# Designing a nanobody against the ribosomal protein bS6

The target is bS6, a protein of the small subunit of the bacterial ribosome. The binder is a nanobody, a single antibody domain that reaches its target mainly through three loops, CDR1 to CDR3. The structures here are computed, and so is every verdict on binding: each comes from a model's score of the interface, not from an experiment.

Target sequence: MPLYEHVMIARQDLSNTQAEGLIEHFGAVLSDNGGSLVDHEYWGVKTMAYKINKNRKGHYAFLRTDAPASAVQEMERLMRLHDDVMRVLTIKVDEHAEGPSVQMQKRDERDSRRERR

Starting nanobody: QVQLVESGGGVVQPGRSLRLSCAASGSTSNIRYMGWYRQAPGKQRELVASILIRGDILNYADSVKGRFTISRDNSKNTMYLQMNSLKPEDTAVYYCYALVTKNRSATVRRYKDYWGQGTQVTVSS

Backbone model:
């Protein structure tokens, strides 16, 4: 099936647990529609370039998916209607890289240096 | 590592009922989603019904709404499918499915799916 990567931004006043719940919810939408959520990375609360509905920050999540286009379209439709989701960006990819994204690799390197001290 | 075992399939006349069971064993605390899928000869596997464990959110295929009921026993890691008013079009192999998280770190979660071996349901007049 086609492979995709997504960035989802959720409103800043959610807890981390609520943001994780959104990811699971949309993973179930994919599963119901013949696709699957392969993995996700939670990037944390980040400052956006501009405000959305008076929010300057949001919960950023990175999703790797393996799904037919129709399942992704349904997930995106539901994300755009969801009160807690501010933005979704989707790209089709030829492959998912194994291991953490570049964002998580940089974070892991920083944490590793702190432990040595 | 999750193992799924279906039971309850069989041959029944149209209009009758069957109840399918799916027992999950192994690392079952990490199951996040369970579902029933079916595959008739020459067709692609399709969703019948599903449960999102967080919040016990249920979903049904349009073709089975009002006739089938999905449920689970929270304490026994067992999912059920009550199939009422069965039609010849419901004839298929029924599969149990589970989506399980595998934690890579505090912030990175991977998912793995598991399938049961399938149980045959035949509705013949």
């Amino acid at each position: 099936m086609p492979l995709y990567e997504h960035v989802m931004i959720a409103r800043q006043d959610l807890s981390n647990t609520q943001a994780e719940g959104l990811i699971e919810h949309f993973g179930a939408v994919l599963s119901d529609n013949g696709g699957s959520l392969v993995d996700h990375e939670y990037w944390g609360v980040k400052t956006m370039a501009y405000k959305i509905n008076k929010n300057r920050k949001g919960h950023y999540a990175f999703l790797r998916t393996d799904a037919p286009a129709s399942a992704v379209q349904e997930m995106e439709r539901l994300m755009r209607l969801h009160d807690d989701v501010m933005r979704v960006l989707t790209i089709k990819v030829d492959e998912h890289a194994e291991g953490p994204s570049v964002q998580m690799q940089k974070r892991d390197e920083r944490d590793s240096r702190r432990e040595r001290r | 590592q999750v193992q799924l075992v279906e039971s309850g399939g069989g041959v029944v006349q149209p209009g009758r009922s069957l109840r399918l069971s799916c027992a999950a064993s192994g690392s079952t605390s990490n199951i996040r989603y369970m579902g029933w899928y079916r595959q008739a000869p020459g067709k692609q596997r399709e969703l019948v019904a599903s449960i999102l464990i967080r919040g016990d959110i249920l979903n049904y295929a349009d073709s089975v709404k009002g006739r089938f009921t999905i449920s689970r026993d929270n304490s026994k890691n067992t999912m059920y499918l009550q199939m009422n008013s069965l039609k010849p079009e419901d004839t298929a192999v029924y599969y149990c499915y589970a989506l399980v998280t595998k934690n890579r770190s505090a912030t990175v979660r991977r998912y793995k799916d598991y399938w049961g071996q399938g149980t045959q349901v035949t509705v013949s007049s």

Residues are numbered sequentially along each chain. The site on bS6 has two parts. One is a helical face with acidic Glu20, Glu24 and Asp32 around small Gly21 and Ala28. The other is a strand running from Leu37 to Tyr42, with Met104 nearby. In the starting pose, CDR1 and CDR2 cover the helical face, while CDR3 lies along the strand.

Each trial changes two binder residues in the running best. Substitutions are carried forward only if the model prefers the result.

## Trial 1: tyrosine 33 to aspartate, arginine 110 to glutamine

Problem: In CDR1, Tyr33 packs against the target's Ala28, Ser31 and Asp32 and hydrogen-bonds to Asp32. In CDR3, Arg110 lies against the target's Asp39. Can smaller polar side chains take over?

Solution: The pair is much less likely to bind, by the model, which finds no placement it trusts for either new residue. A likely factor is charge, since Asp33 would bring a second negative group up to the target's Asp32.

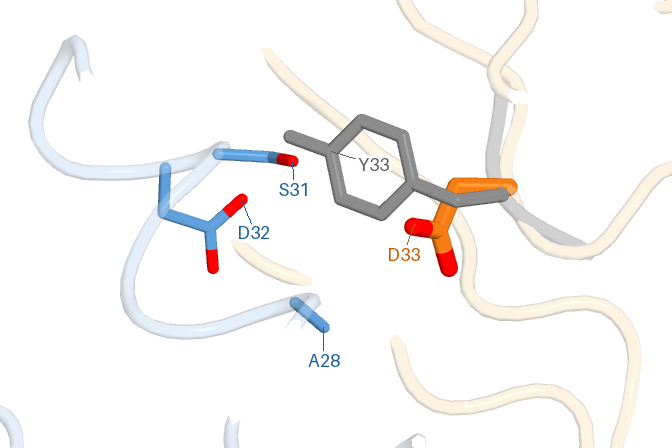
Tyrosine 33 to aspartate near the target's Ala28, Ser31 and Asp32, with the old side chain gray, the new one orange and target residues blue. The close-ups each come from a single predicted structure, whose polar contacts are dashed; the description keeps to bonds found in a majority of the models.

## Trial 2: tyrosine 33 to lysine, serine 50 to aspartate

Problem: Tyr33 is changed again, now to a positively charged residue. Ser50, in CDR2, also hydrogen-bonds to the target's Asp32. Does a new set of charges suit this corner?

Solution: By the model, this version is much less likely to bind, and its pose is too uncertain to read contacts from. Lys33 has the opposite charge to Asp32 but lacks tyrosine's aromatic ring, which may matter against Ala28. Asp50 changes too, so the blame can't be assigned.

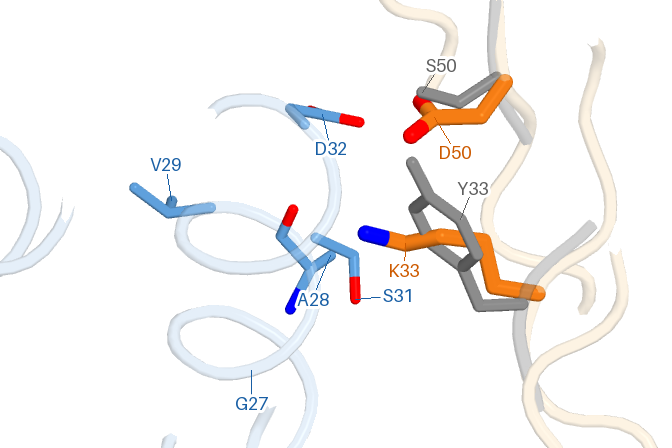
Tyrosine 33 to lysine and serine 50 to aspartate, near the target's Ala28, Ser31 and Asp32.

## Trial 3: leucine 52 to serine, arginine 110 to glycine

Problem: Leu52, in CDR2, packs on the target's Glu24, His25 and Ala28. Arg110 again gives up its place beside Asp39. Can the interface spare both side chains?

Solution: The model rates the double change much less likely to bind and can't place it reliably. Serine is smaller and more polar than leucine, so it probably covers the helix less well, though the loss of Arg110 may contribute.

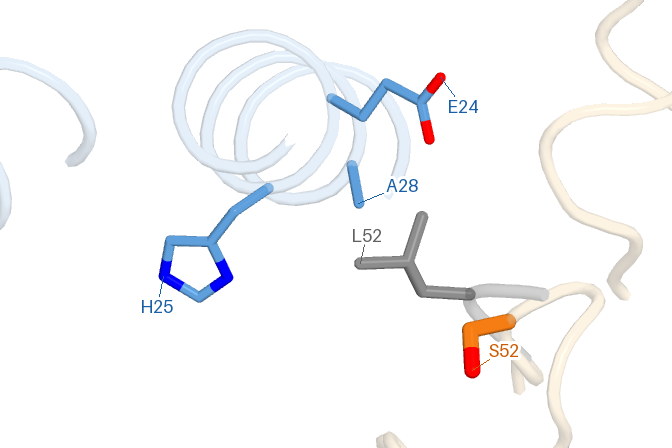
Leucine 52 to serine, near the target's Glu24, His25 and Ala28.

## Trial 4: arginine 109 to phenylalanine, tyrosine 111 to phenylalanine

Problem: Both residues sit in CDR3. Arg109 forms a salt bridge with the target's Glu20 and packs on His40, which its backbone also hydrogen-bonds. Tyr111 packs along Leu37, Val38, Asp39 and His40, with hydrogen bonds to Val38 and His40. Would two plain aromatic rings do as well?

Solution: Much less likely to bind, by the model, and again without a dependable pose. Phe111 keeps the ring but lacks tyrosine's hydroxyl, so it probably can't replace all of the polar contact with the strand.

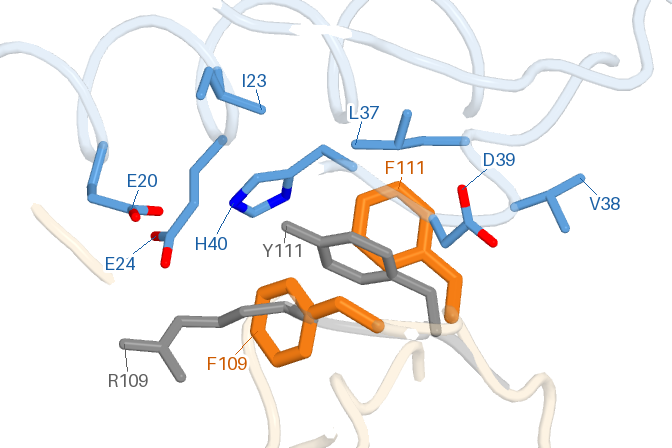
Arginine 109 and tyrosine 111, both to phenylalanine, near the target's Glu20, Val38, Asp39 and His40.

## Trial 5: arginine 54 to tryptophan, arginine 109 to serine

Problem: Arg54, in CDR2, packs on the target's Gly21 and hydrogen-bonds to the backbone of Thr17. Arg109 holds its salt bridge with Glu20. What happens when a bulky ring replaces one and a small polar group the other?

Solution: This pair, too, is much less likely to bind, by the model. Trp54 still packs on Gly21 but no longer bonds to Thr17, and Ser109 keeps its contacts with His40 but not the salt bridge. Val108 also loses its contact with Glu41. Tryptophan's size may be awkward at position 54, but the pair leaves that open.

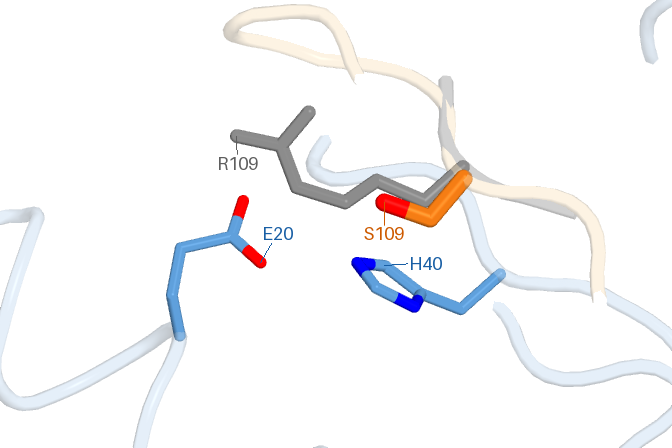
Arginine 109 to serine, near the target's Glu20 and His40.

## Trial 6: arginine 32 to serine, arginine 54 to phenylalanine

Problem: Arg32, in CDR1, forms a salt bridge with the target's Glu24, close to where Arg54 sits. Can this acidic patch do without both arginines?

Solution: The model makes the variant much less likely to bind. Ser32 has no lasting contact with the target, and Phe54 shifts to pack on Glu24. An uncharged ring is probably a poor partner for an acidic residue that has just lost its salt bridge.

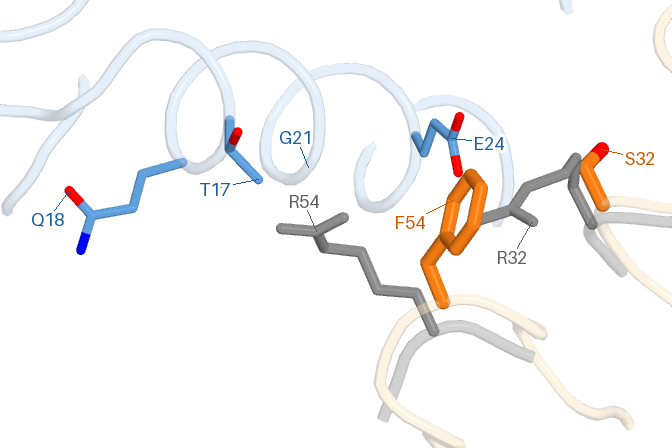
Arginine 32 to serine and arginine 54 to phenylalanine, near the target's Thr17, Gly21 and Glu24.

## Trial 7: arginine 54 to alanine, threonine 107 to isoleucine

Problem: Arg54 is cut back to a stub. Thr107, in CDR3, pairs backbone to backbone with the target's Tyr42. Can a greasier residue at 107 make up for a shorter one at 54?

Solution: This version is less likely to bind, by the model, though the drop is smaller than in the trials so far. Ile107 packs on Pro100, Met104 and Asp108, but its backbone bond to Tyr42 is gone. Ala54 makes only slight contact with Glu24, probably because it is so short.

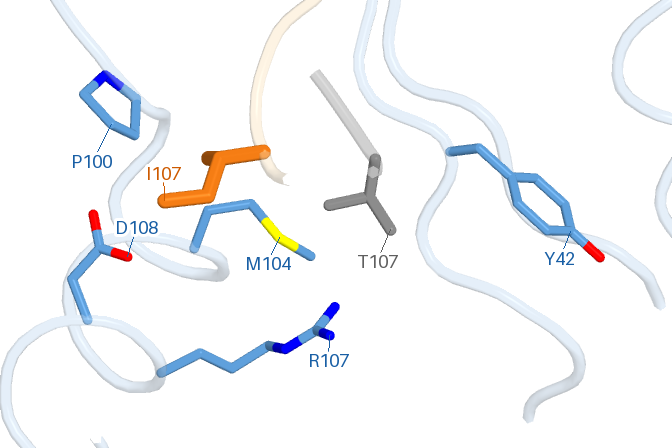
Threonine 107 to isoleucine, near the target's Tyr42, Pro100, Met104 and Asp108.

## Trial 8: tyrosine 33 to histidine, leucine 52 to valine

Problem: These are milder changes at two familiar positions, Tyr33 over Ala28, Ser31 and Asp32, and Leu52 over Glu24, His25 and Ala28. Is a close relative close enough?

Solution: No, the model finds it much less likely to bind. His33 keeps its hydrogen bond to Asp32 but packs only on Ala28, and Val52 just grazes Ala28. New contacts from Arg32 and Tyr97 don't rescue it. Both new side chains are smaller, which probably leaves the helix less well covered.

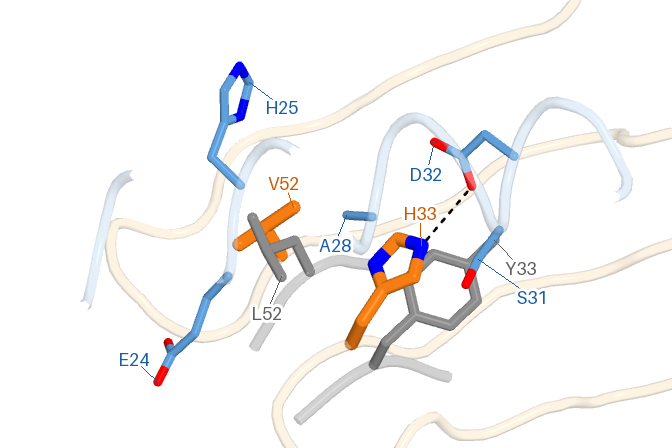
Tyrosine 33 to histidine and leucine 52 to valine, near the target's Glu24, His25, Ala28 and Asp32.

## Trial 9: arginine 104 to threonine, valine 108 to threonine

Problem: Arg104, in CDR3, has no steady contact with the target, while Val108 packs on Glu41 and Met104. Does it matter if both become threonine?

Solution: It does: the pair is more likely to bind, by the model, and becomes the running best. Thr104 still touches nothing steadily, and Thr108 has only light contact with His40, Glu41 and Met104. Tyr33 gains a hydrogen bond to the backbone of Asp32. These contacts don't clearly explain the gain.

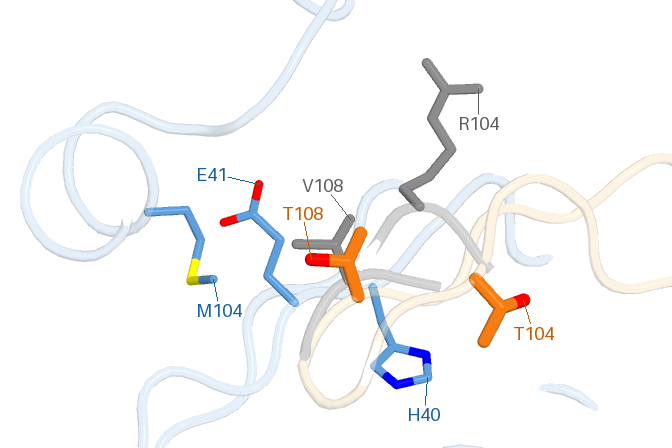
Arginine 104 and valine 108, both to threonine, near the target's His40, Glu41 and Met104.

## Trial 10: serine 50 to proline, arginine 54 to glutamate

Problem: Ser50 hydrogen-bonds to the target's Asp32, and in the running best Arg54 packs on Gly21 and Glu24. Can CDR2 take a rigid residue and a reversed charge?

Solution: The prediction turns much less likely to bind, with no settled pose. Glu54 would put a negative charge near the target's Glu24, and repulsion there is a reasonable suspect, alongside the change at Ser50.

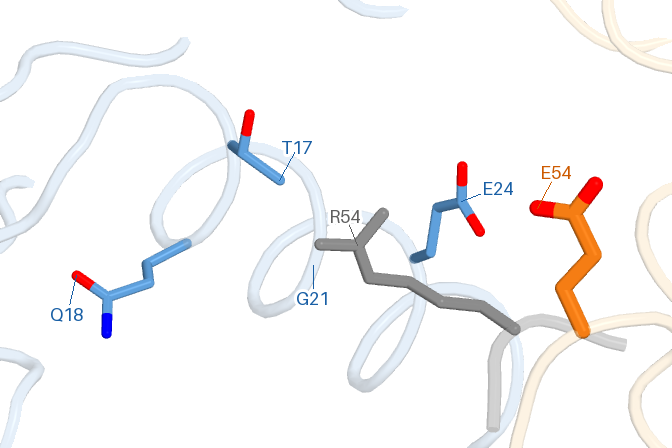
Arginine 54 to glutamate, near the target's Thr17, Gly21 and Glu24.

## Trial 11: leucine 52 to methionine, arginine 54 to lysine

Problem: Both substitutions are conservative. Leu52 packs on the target's Glu24 and Ala28, and Arg54 on Gly21 and Glu24. Is it enough to keep one residue greasy and the other positive?

Solution: Apparently not, as the model calls the pair much less likely to bind. Met52 packs on His25 and Ala28 but leaves Glu24, and Lys54 has only faint contact with Thr17, Gly21 and Glu24. Positive charge alone probably doesn't replace arginine's broader contact.

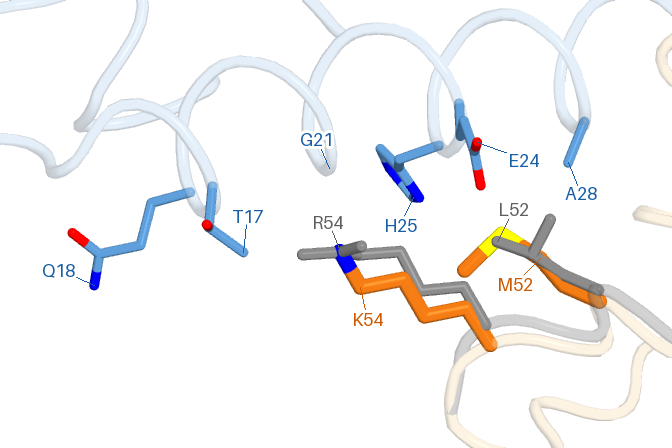
Leucine 52 to methionine and arginine 54 to lysine, near the target's Gly21, Glu24, His25 and Ala28.

## Trial 12: arginine 109 to serine, arginine 110 to threonine

Problem: Arg109 bridges to the target's Glu20 and packs on His40, while Arg110 packs on Asp39. Can CDR3 give up both positive charges?

Solution: By the model, the result is much less likely to bind, and neither residue has a trustworthy position. Losing the positive charge beside Asp39 may be part of the cause, but the pair doesn't separate the two positions.

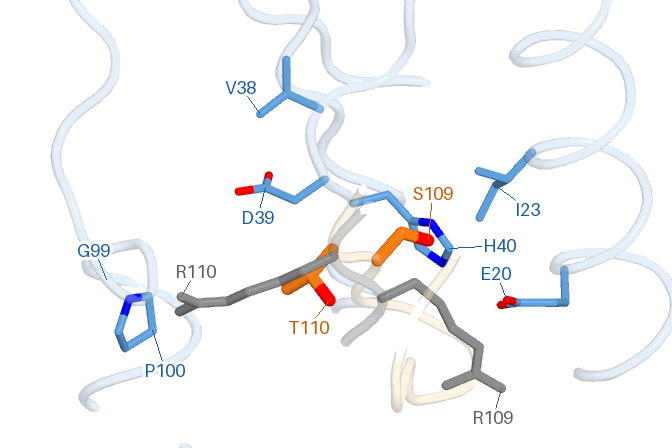
Arginine 109 to serine and arginine 110 to threonine, near the target's Glu20, Asp39 and His40.

## Trial 13: threonine 107 to isoleucine, arginine 109 to threonine

Problem: Ile107 returns, this time with Arg54 left in place. Thr107 has its backbone bond to the target's Tyr42, and Arg109 has its salt bridge with Glu20. Does this pairing fare differently?

Solution: The model now says more likely to bind, and the pair joins the running best. Ile107 packs on Glu41 and Met104 and keeps the backbone bond to Tyr42. Thr109 loses the salt bridge but keeps its packing and backbone bond with His40. Tyr33 loses its bond to the backbone of Asp32. The greasy contact between Ile107 and Met104 probably helps, though Thr109 may share the credit.

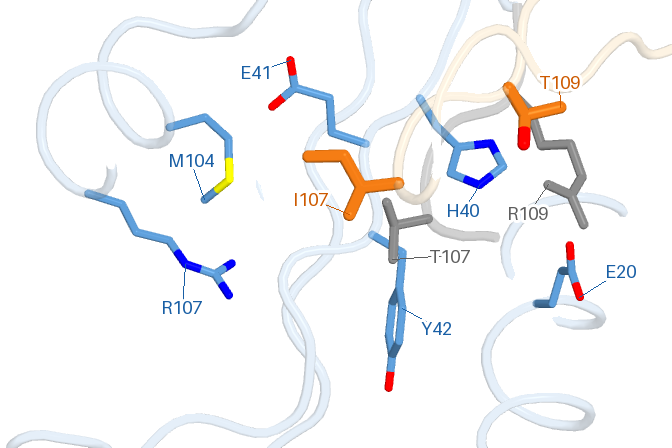
Threonine 107 to isoleucine and arginine 109 to threonine, near the target's Glu20, His40, Tyr42 and Met104.

## Trial 14: threonine 28 to isoleucine, threonine 101 to alanine

Problem: Thr28, in CDR1, and Thr101, in CDR3, have no steady contact with the target. Do changes away from the interface alter the prediction?

Solution: Hardly at all: the variant is about as likely to bind, by the model, and the running best stays as it is. Neither new residue gains a steady contact, which fits the flat result.

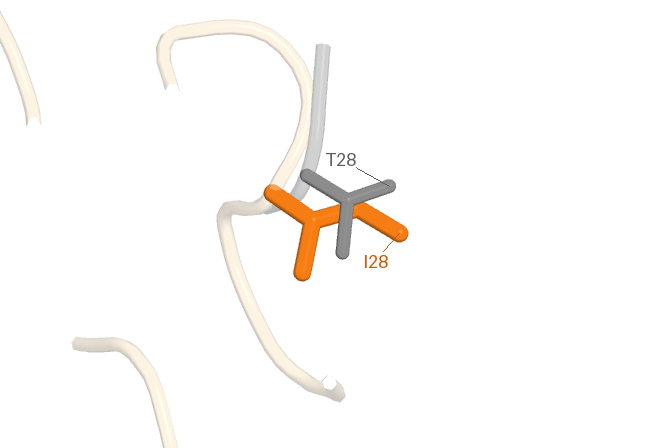
Threonine 28 to isoleucine, with no target residue close enough to be drawn.

## Trial 15: leucine 52 to glycine, tyrosine 111 to serine

Problem: Leu52 packs on the target's Glu24, His25 and Ala28, and Tyr111 along Leu37 to His40. Can the interface lose a large side chain from each half?

Solution: The model considers this much less likely to bind and offers no firm pose. Both replacements are far smaller, so a loss of packing on helix and strand alike is the probable reason.

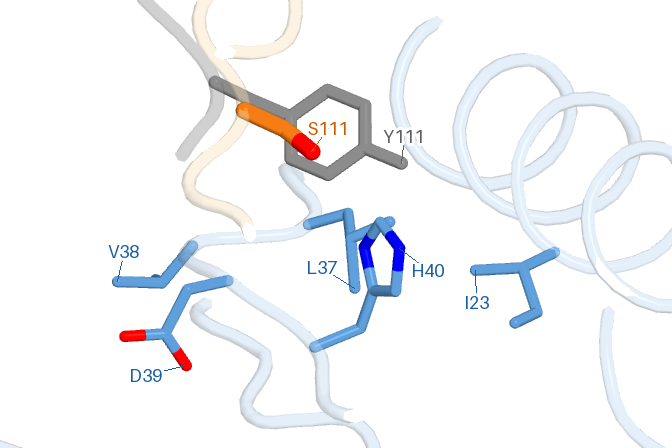
Tyrosine 111 to serine, near the target's Leu37, Val38, Asp39 and His40.

## The overall best

The best design is the one from trial 13. It differs from the start by Thr104, Ile107, Thr108 and Thr109, and is more likely to bind, by the model, with a confidently predicted interface.

Final nanobody: QVQLVESGGGVVQPGRSLRLSCAASGSTSNIRYMGWYRQAPGKQRELVASILIRGDILNYADSVKGRFTISRDNSKNTMYLQMNSLKPEDTAVYYCYALVTKNTSAITTRYKDYWGQGTQVTVSS

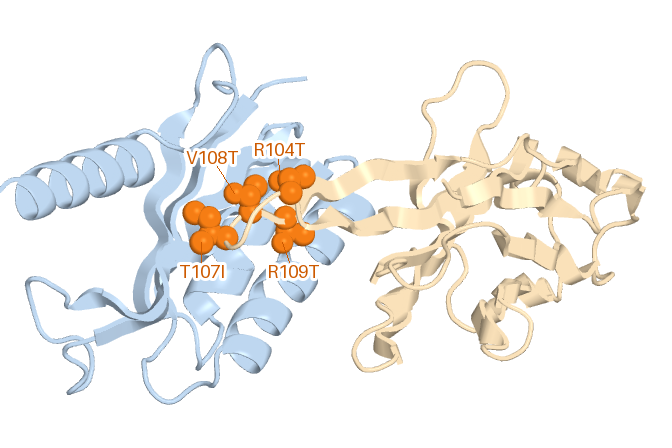
The whole final complex, with the target pale blue, the binder pale orange and the changed side chains as orange spheres.

## What this target wants from a binder

Over the helical face, the predictions favor a large aromatic residue with a polar group at position 33, as tyrosine, and leucine at 52. Every replacement tried at either position scores much worse, even histidine at 33 and methionine at 52, though always alongside another change.

Near Glu24, they favor arginine at 54. Tryptophan, phenylalanine, alanine, glutamate and lysine all come with losses, again in pairs. Arg32 also bridges to Glu24, and its one replacement does badly. Around Asp32, small polar Ser50 looks worth keeping, and extra negative charge is best avoided.

Along the strand, Tyr111 offers both a ring and polar contact, and neither phenylalanine nor serine appears to replace it. Position 107 accepts greasy isoleucine, at least with Arg54 in place, and 108 accepts threonine. Position 109 can give up its charge as threonine, while serine there appears only in pairs that fail. Arg110 is less clear: each pair that removes it scores much worse, yet it makes no listed contact in the final design. Keeping it is the cautious choice.